Biochemist: This site on 3-oxoacyl-ACP reductase sets a strand with backbone groups to satisfy beside hydrophobic helix surfaces and polar loops. How does one minibinder match all of that?

The target: MRNWHFQSSHTLLYSHKWQLSQPLHLELKRHYTRALALELSLSNIQVNAIAPGVIDTPLNAIHNAQDRENLAKMSPMGKIGNPQNIVDAAVYLTQSEFVTGTTMIVDGGSSTGVW

The starting binder: MKKKIVFRFIKIKDDGSPLIIQIIFEGLSPETLELIKEELKKLVEERKKDNPKTSLKVIYYDDEGKKIEEEELN

The predicted pose of the binder on its target:
């Protein structure tokens, strides 16, 4: 019987030893999420992940307008995300009954060709 | 700090069976985390009117994947 205990079976995927590019880390996270979702589907458990990009927070408010413009340019959509973008994704997954095993990337497209 | 955070939402489907929904976050800012808690708590409170077994828990894990804390949000 597979161990669904999240912390024990996934320590290696989330360790600081992952110093490589974000595309590799993200791909391993997607694989892990899918494997866990498959293992737990018989137990009526949905498992998904959300991968945020750069998000505008009060801590970023110290930076000048040039820093904000530079960060926005790193996204194909030309803007920095805000916390509500991540909240909306979380709400959707909470309400869905047919989504499991996915990683929702909420980053304005930053990961499509940057990594 | 890179902390792994899991939201575990338990709801009752229309057929009466329980459904557990887990959402995994990594690298979530404290401000965004609090906003997610506030919005999901509203969803839990709304669903509890029809189904009092509805619940929401936030589970915090350290860098090594060990659970360090959990928080019930109803």
């Amino acid at each position: 019987m597979r161990n669904w205990h999240f912390q024990s079976s996934h320590t290696l995927l989330y360790s600081h030893k992952w110093q490589l590019s974000q595309p590799l880390h993200l791909e391993l996270k997607r694989h892990y999420t899918r494997a866990l979702a498959l293992e737990l589907s018989l137990s009526n458990i949905q498992v998904n992940a959300i991968a945020p990009g750069v998000i505008d927070t009060p801590l970023n408010a110290i930076h000048n307008a040039q820093d904000r413009e530079n960060l926005a340019k790193m996204s194909p959509m030309g803007k920095i995300g805000n916390p509500q973008n991540i909240v909306d994704a979380a709400v959707y997954l909470t309400q869905s009954e047919f989504v499991t095993g996915t990683t929702m990337i909420v980053d304005g497209g930053s990961s499509t060709g940057v990594w | 700090m890179k902390k792994k955070i899991v939201f575990r939402f338990i709801k009752i489907k229309d057929d009466g069976s329980p459904l557990i929904i887990q959402i995994i976050f990594e690298g979530l800012s404290p401000e965004t985390l609090e906003l997610i808690k506030e919005e999901l708590k509203k969803l839990v409170e709304e669903r509890k009117k029809d189904n009092p077994k509805t619940s929401l828990k936030v589970i915090y894990y350290d860098d090594e994947g060990k659970k360090i804390e959990e928080e019930e949000l109803n």

Structural biologist: Its second strand pairs with target Asn44 through Ile50, while its helix rests along target Pro83 through Thr94. All structures and effects here come from comparing computed predictions, not from measurements.

Biochemist: What does K11E+Q22A+R47Q do?

Structural biologist: Binder Lys11, on the first strand, forms a salt bridge with target Glu97 and hydrogen bonds to the Thr94 and Gln95 backbone. Binder Gln22 lies against target Ile45, while Arg47 on the binder helix has no regular partner. The variant is predicted to weaken binding. The binder shifts, Glu11 disengages, and Ala22 meets target Val47. Charge repulsion from Glu97 is a plausible cause, though not isolated.

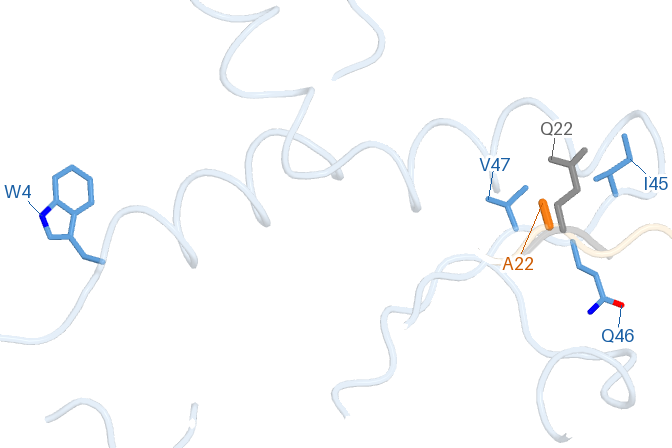
Q22A, with the old side chain gray, the new one orange, and target Trp4, Ile45, Gln46 and Val47 blue. The close-ups each come from a single predicted structure, whose polar contacts are dashed; some don't hold up in repeat predictions, and the text doesn't count them.

Biochemist: And R8E+S29N?

Structural biologist: The binder's first-strand Arg8 leans on target Trp4, and its loop residue Ser29 grazes target Thr57. Predicted binding is about the same. The pose moves, Glu8 finds no lasting partner, and Asn29 stays peripheral, suggesting neither position contributes much in this design.

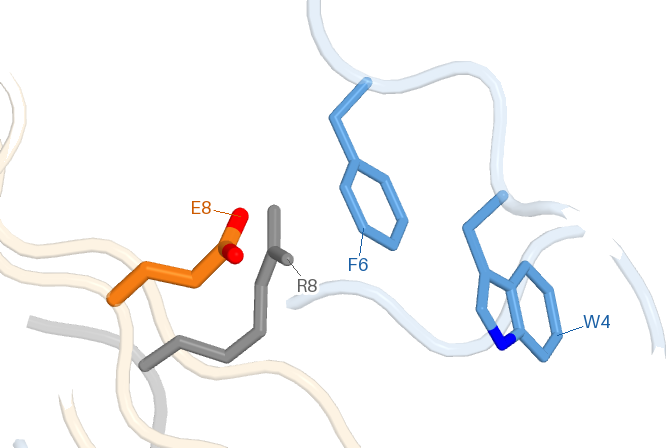
R8E with target Trp4 and Phe6.

Biochemist: What about Q22E alone?

Structural biologist: Besides touching target Ile45, binder Gln22 pairs its backbone with target Gln46 and Asn48. The substitution is expected to make little difference. Glutamate keeps those contacts, probably because it has nearly the same shape.

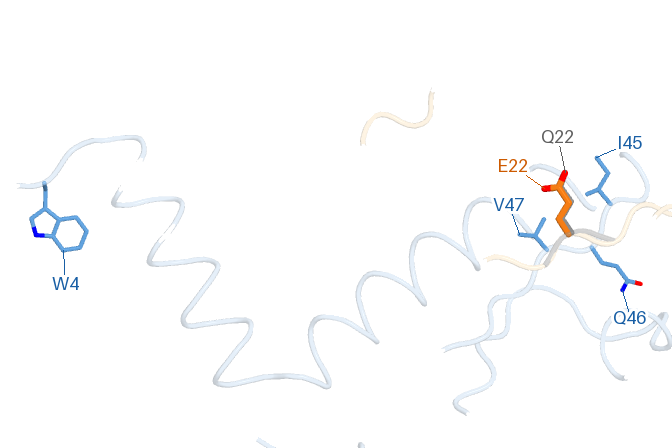
Q22E with target Trp4, Ile45, Gln46 and Val47.

Biochemist: How does L40F fare?

Structural biologist: Leu40, in the binder helix, sits against target Val91 and Thr94. This is a predicted loss. Phe40 meets target Val87 and Ala90 instead, and the shifted binder loses strand packing with target Ile45 and Val47. The ring may be too bulky to let helix and strand settle together.

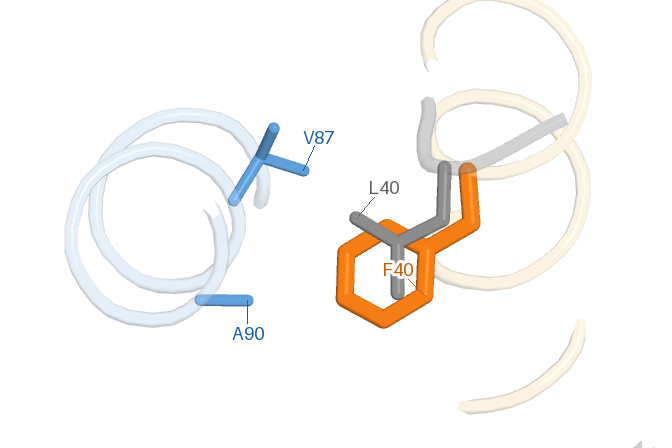
L40F with target Val87 and Ala90, the old binder overlaid on the new pose.

Biochemist: What of Q22E+D63E?

Structural biologist: Binder Gln22 rests on target Ile45, and the binder's loop residue Asp63 skims target Tyr14. No real change is predicted. In a shifted pose, Glu22 retains only its backbone pairing and Glu63 is unengaged, so the lost contacts seem minor.

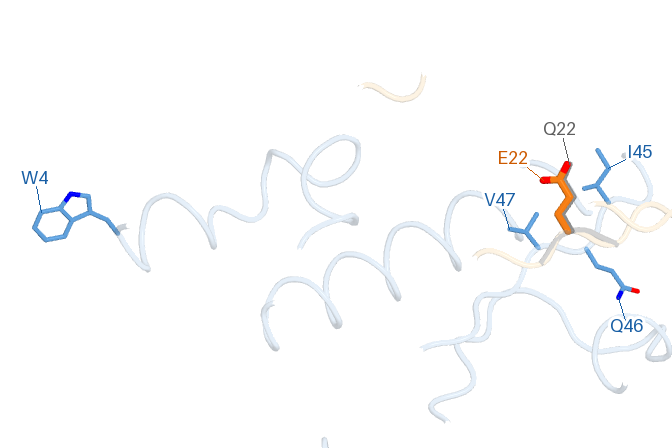
Q22E in this variant, with target Trp4, Ile45, Gln46 and Val47.

Biochemist: Further along the pairing strand, F25L+E26M?

Structural biologist: Binder Phe25 contacts target Ile50 and Ile86, while binder Glu26 brushes target Tyr14, Lys29 and Pro52. Binding is expected to stay level. Leu25 keeps only Ile50, and Met26 settles against target Trp18 and Lys29. Lost and added packing may cancel.

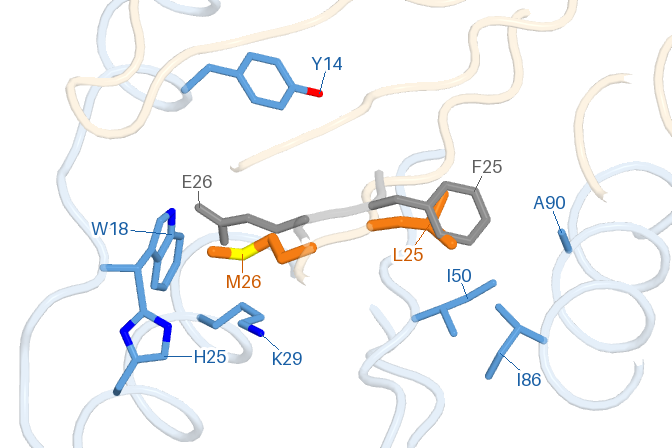
F25L+E26M with target Trp18, Lys29, Ile50 and Ile86.

Biochemist: And P18Y+I36Y+L43H?

Structural biologist: Binder Pro18 makes a backbone hydrogen bond to target Asn44. In the binder helix, Ile36 touches target Val87, and Leu43 just reaches target Thr94 and Gln95. This variant is expected to be a weaker binder. Tyr18 keeps its bond, Tyr36 meets target Pro83 and Ile86, and His43 touches target Val91 and bonds to Thr94. But the pose shifts, and binder Thr32 and Leu40 lose packing. The new helix residues may displace their neighbours, though no single substitution can be blamed.

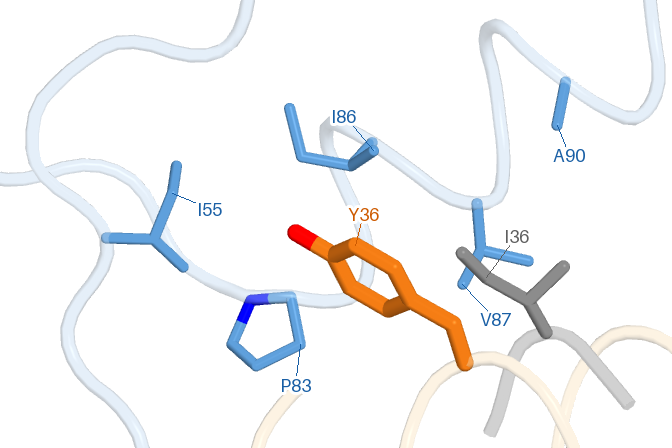
I36Y with target Pro83, Ile86 and Val87.

Biochemist: What happens with P18E+E31S?

Structural biologist: Binder Pro18 has that bond to Asn44, and Glu31, early in the binder helix, lies on target Thr57 and Pro58. The predicted effect is neutral. Glu18 preserves the bond, while Ser31 hardly reaches Thr57. A new hydrogen bond from binder Glu26 to target His25 may compensate.

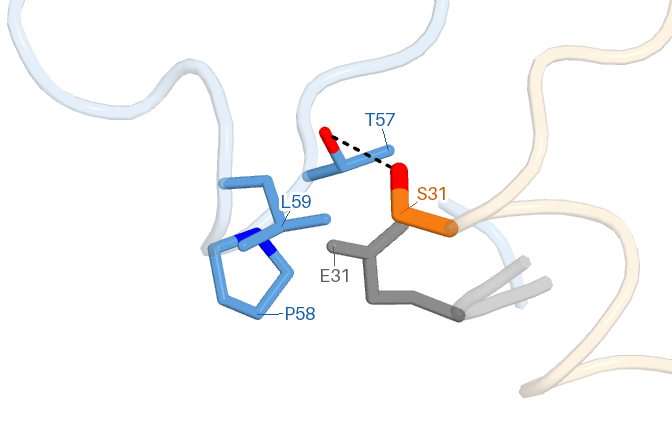
E31S with target Thr57, Pro58 and Leu59.

Biochemist: And L28I?

Structural biologist: Leu28, in a binder loop, only grazes target Pro52 and Ile86. Predicted binding holds steady. Ile28 still skims Ile86, probably too lightly for branching to matter.

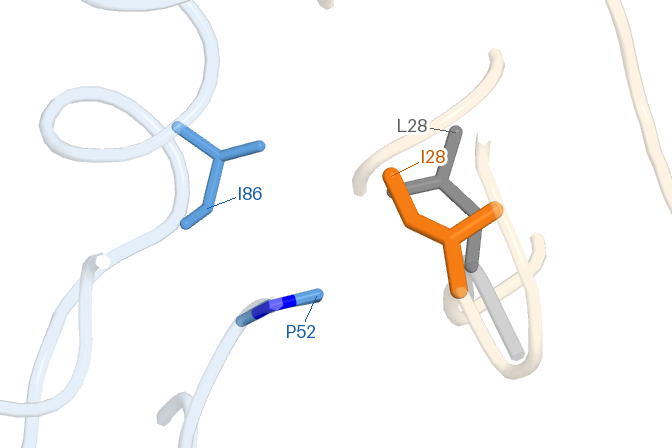
L28I with target Pro52 and Ile86.

Biochemist: How about K11N+E26A+K67Y?

Structural biologist: Binder Lys11 holds target Glu97 and the nearby backbone. Binder Glu26 has only glancing contacts, as does its loop residue Lys67 with target Gln7. The combination is expected to hurt. The pose shifts, Asn11 and Tyr67 lack stable partners, and Ala26 remains marginal. Both variants lacking Lys11 suffer, which points to its salt bridge without proving it.

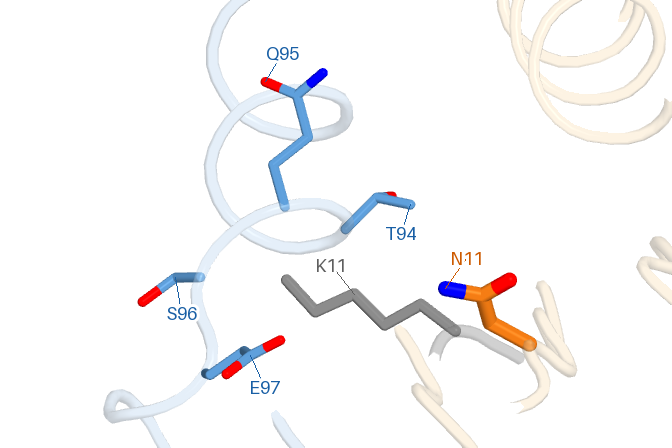
K11N with target Thr94, Gln95, Ser96 and Glu97.

Biochemist: What does I23T do?

Structural biologist: Binder Ile23, midway along the pairing strand, nestles against target Ile50, Ala90 and Leu93. The substitution is predicted to strengthen binding, and this variant becomes the running best. Thr23 keeps only Ile50, and binder Leu43 gains packing with target Gln95. Binder Lys11 loses some contacts but retains its salt bridge. A smaller, strand-friendly side chain might ease the fit, but the contacts do not explain the gain.

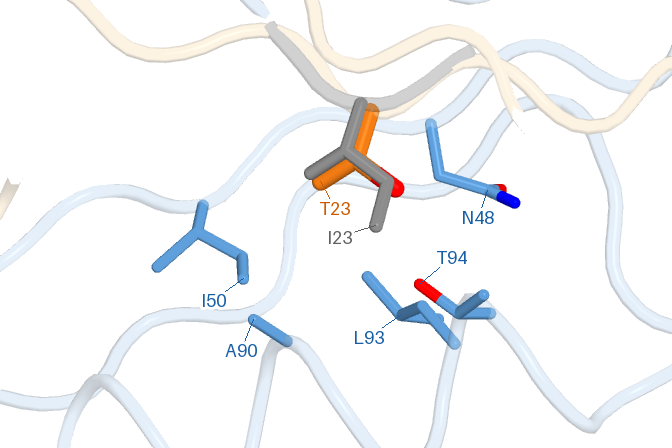
I23T with target Ile50, Ala90 and Leu93.

Biochemist: With Thr23 in place, what about Q22E+E39A+Y61F?

Structural biologist: Binder Gln22 now makes only its backbone pairing, Glu39 on the binder helix touches target Val87 and Val91, and Tyr61 on its third strand has no consistent contact. This is a predicted gain, and all three are carried forward. Glu22 hydrogen-bonds to target His10 and Tyr14, Phe61 lies against Tyr14, and Ala39 largely withdraws from the valines. Binder Val6 also meets Tyr14, and binder Arg8 bonds to target His10 and Thr11.

Engaging that target helix probably helps, as might removing a charge beside the valines. Q22E alone was neutral earlier, so the credit stays with the combination.

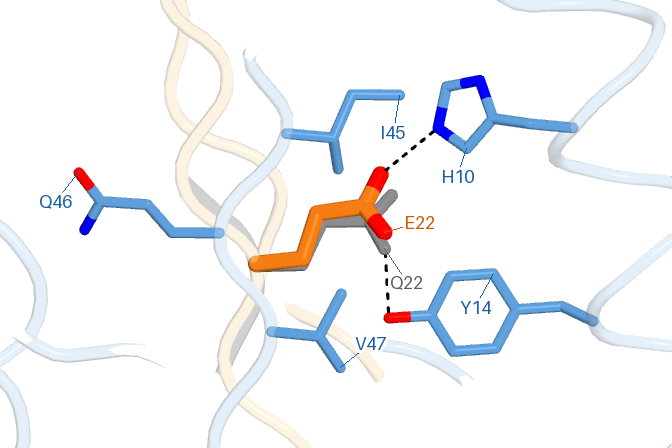
Q22E with target His10, Tyr14 and Gln46, the old binder overlaid on the new pose.

Biochemist: And I20S+E31D on top of those?

Structural biologist: Binder Ile20 pairs with target Asn44 and Gln46 and touches Ile45. Binder Glu31 rests on target Pro58 and Leu59, bonding to the latter's backbone. This variant is expected to be a stronger binder and becomes the running best. Both new residues keep those contacts, with Ser20 adding target Phe6 and Asp31 adding a hydrogen bond to target Thr57. Binder Glu26 also bonds to target His25. The shorter acid may suit the Thr57 loop, although the two substitutions cannot be separated.

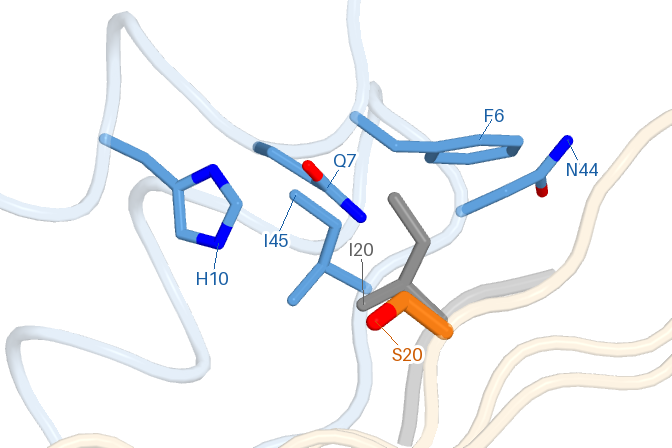
I20S with target Phe6, Asn44 and Ile45.

Biochemist: What about R8W?

Structural biologist: Binder Arg8 now hydrogen-bonds to target His10, Thr11 and the Gln7 backbone. The substitution is predicted to weaken binding greatly. No reliable bound arrangement emerges, so the new contacts are unknown. A rigid indole probably cannot replace arginine's spread of hydrogen-bond donors. Arg8 lacked this network when R8E was tolerated.

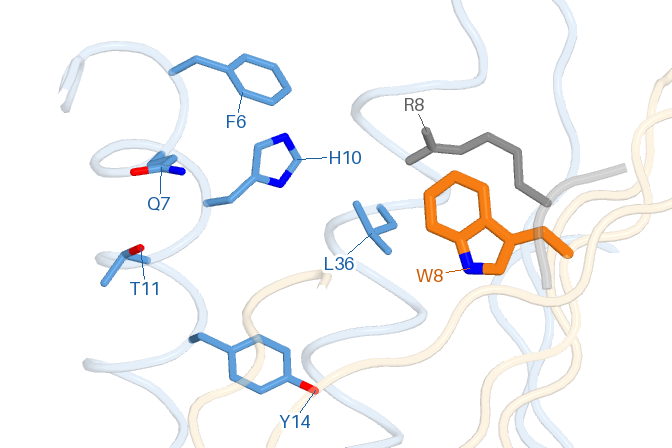
R8W with target Gln7, His10 and Thr11.

Biochemist: And L19N+F61W+E72M?

Structural biologist: Binder Leu19 lies across target Asn44, Gln46 and Glu97, and binder Phe61 against target Thr11 and Tyr14. Glu72, on the binder's fourth strand, is unengaged. The set is expected to hurt. Asn19 makes only faint contact, Trp61 keeps just Tyr14, and Met72 stays free. Binder Lys4 and Asp31 also lose hydrogen bonds. Reduced packing at 19 or 61 could be responsible.

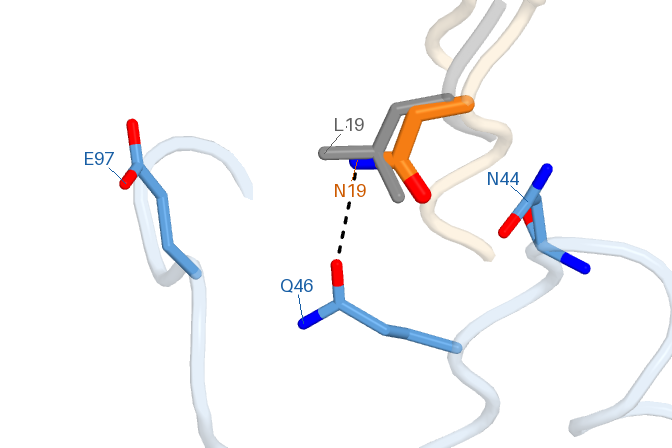
L19N with target Asn44, Gln46 and Glu97.

Biochemist: How does E26Y compare?

Structural biologist: Binder Glu26 touches target Trp18 and bonds to His25. Expected binding is much the same. Tyr26 lies against target Lys29 instead, apparently an even trade.

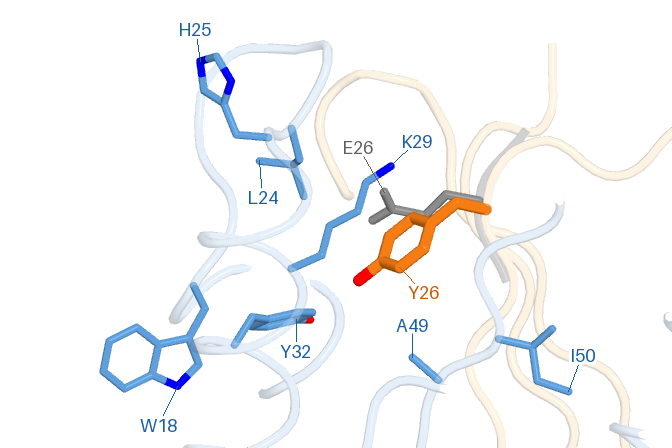
E26Y with target Trp18, His25 and Lys29.

Biochemist: And K67Q?

Structural biologist: Binder Lys67 only brushes target Thr11. The substitution is predicted to be neutral. Gln67 is equally peripheral, so the charge probably matters little.

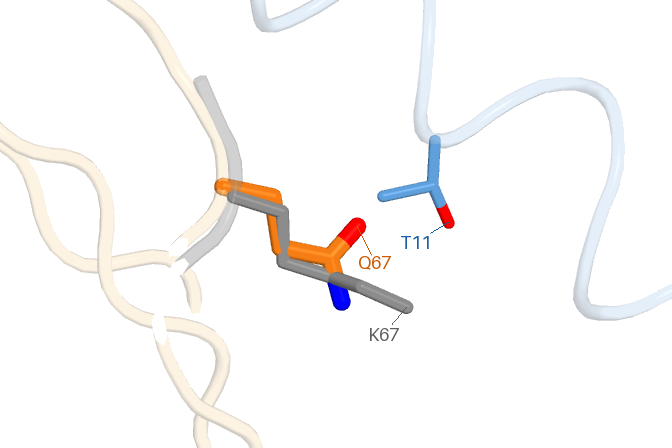
K67Q with target Thr11.

Biochemist: What of S20Y+K57Q+E64D?

Structural biologist: Binder Ser20 touches target Phe6 and Ile45, the binder's third-strand Lys57 skims target Gln7, and its loop residue Glu64 forms a salt bridge with target Lys17. No appreciable change is expected. Tyr20 keeps the strand pairing and trades Phe6 for a hydrogen bond to Gln7, Gln57 is unengaged, and Asp64 preserves the bridge. Position 20 therefore seems not to require a small residue.

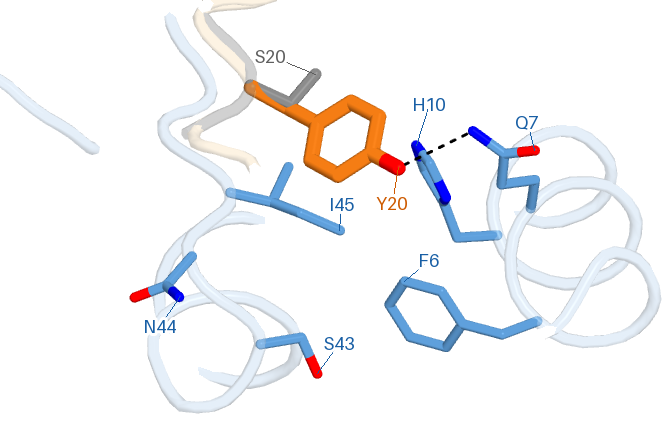
S20Y with target Phe6, Gln7, Asn44 and Ile45.

Biochemist: And P18F?

Structural biologist: Binder Pro18 now sits against target Trp4 while bonding to Asn44. This is a predicted loss. Phe18 gives up both interactions, and binder Lys4 loses its bond to the target Tyr14 backbone. Since the glutamate variant was tolerated and the tyrosine variant was not, aromatic bulk may fit poorly here, though both carried other substitutions.

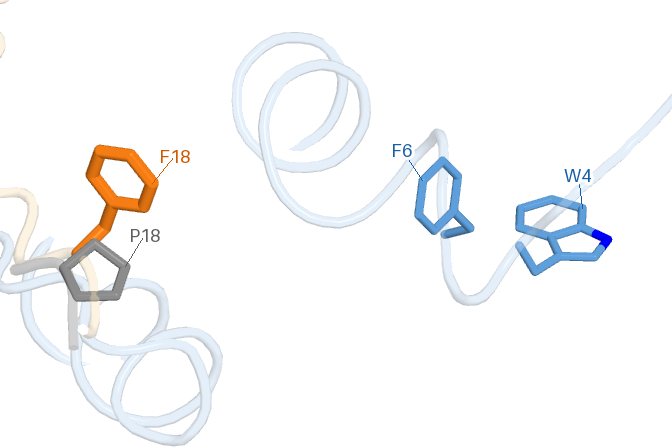
P18F with target Trp4 and Phe6.

Biochemist: Which design comes out best overall?

Structural biologist: The one carrying I20S+Q22E+I23T+E31D+E39A+Y61F. It is expected to be a far stronger binder than the start, and its interface is modelled with confidence.

Its sequence: MKKKIVFRFIKIKDDGSPLSIETIFEGLSPDTLELIKEALKKLVEERKKDNPKTSLKVIYFDDEGKKIEEEELN

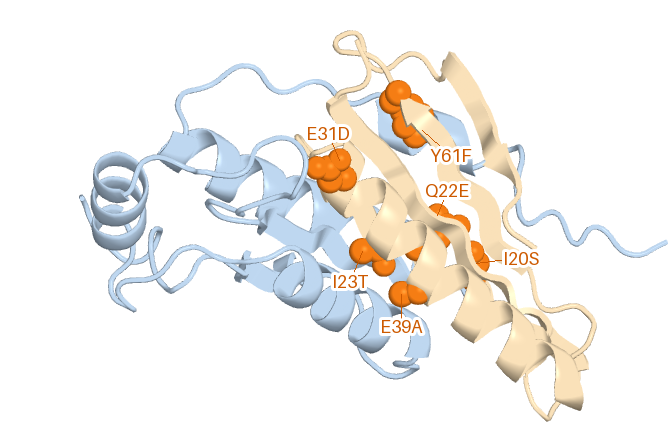
The final complex, with the target pale blue, the binder pale orange, and side chains that differ from the start as orange spheres.

Biochemist: So what does this target want from a binder?

Structural biologist: The predictions favor a strand whose positions 20, 22 and 24 pair with target Asn44 through Ile50, backed by a helix offering aliphatic side chains, Ile36 and Leu40, to target Val87 and Val91. Threonine is preferred to isoleucine at binder position 23, the only gain traced to a single substitution.

They also favor engaging target His10, Thr11 and Tyr14, through hydrogen bonds from binder Arg8 and Glu22 and aromatic packing from Phe61. With less direct support, they favor a short acid at binder position 31 for the target Thr57 loop, leucine at 19, and lysine at 11 facing target Glu97.

Above all, they argue against tryptophan at binder position 8 once the arginine network exists, and against phenylalanine at 18 or 40. Binder positions 26, 28 and 67 appear tolerant of the substitutions tried.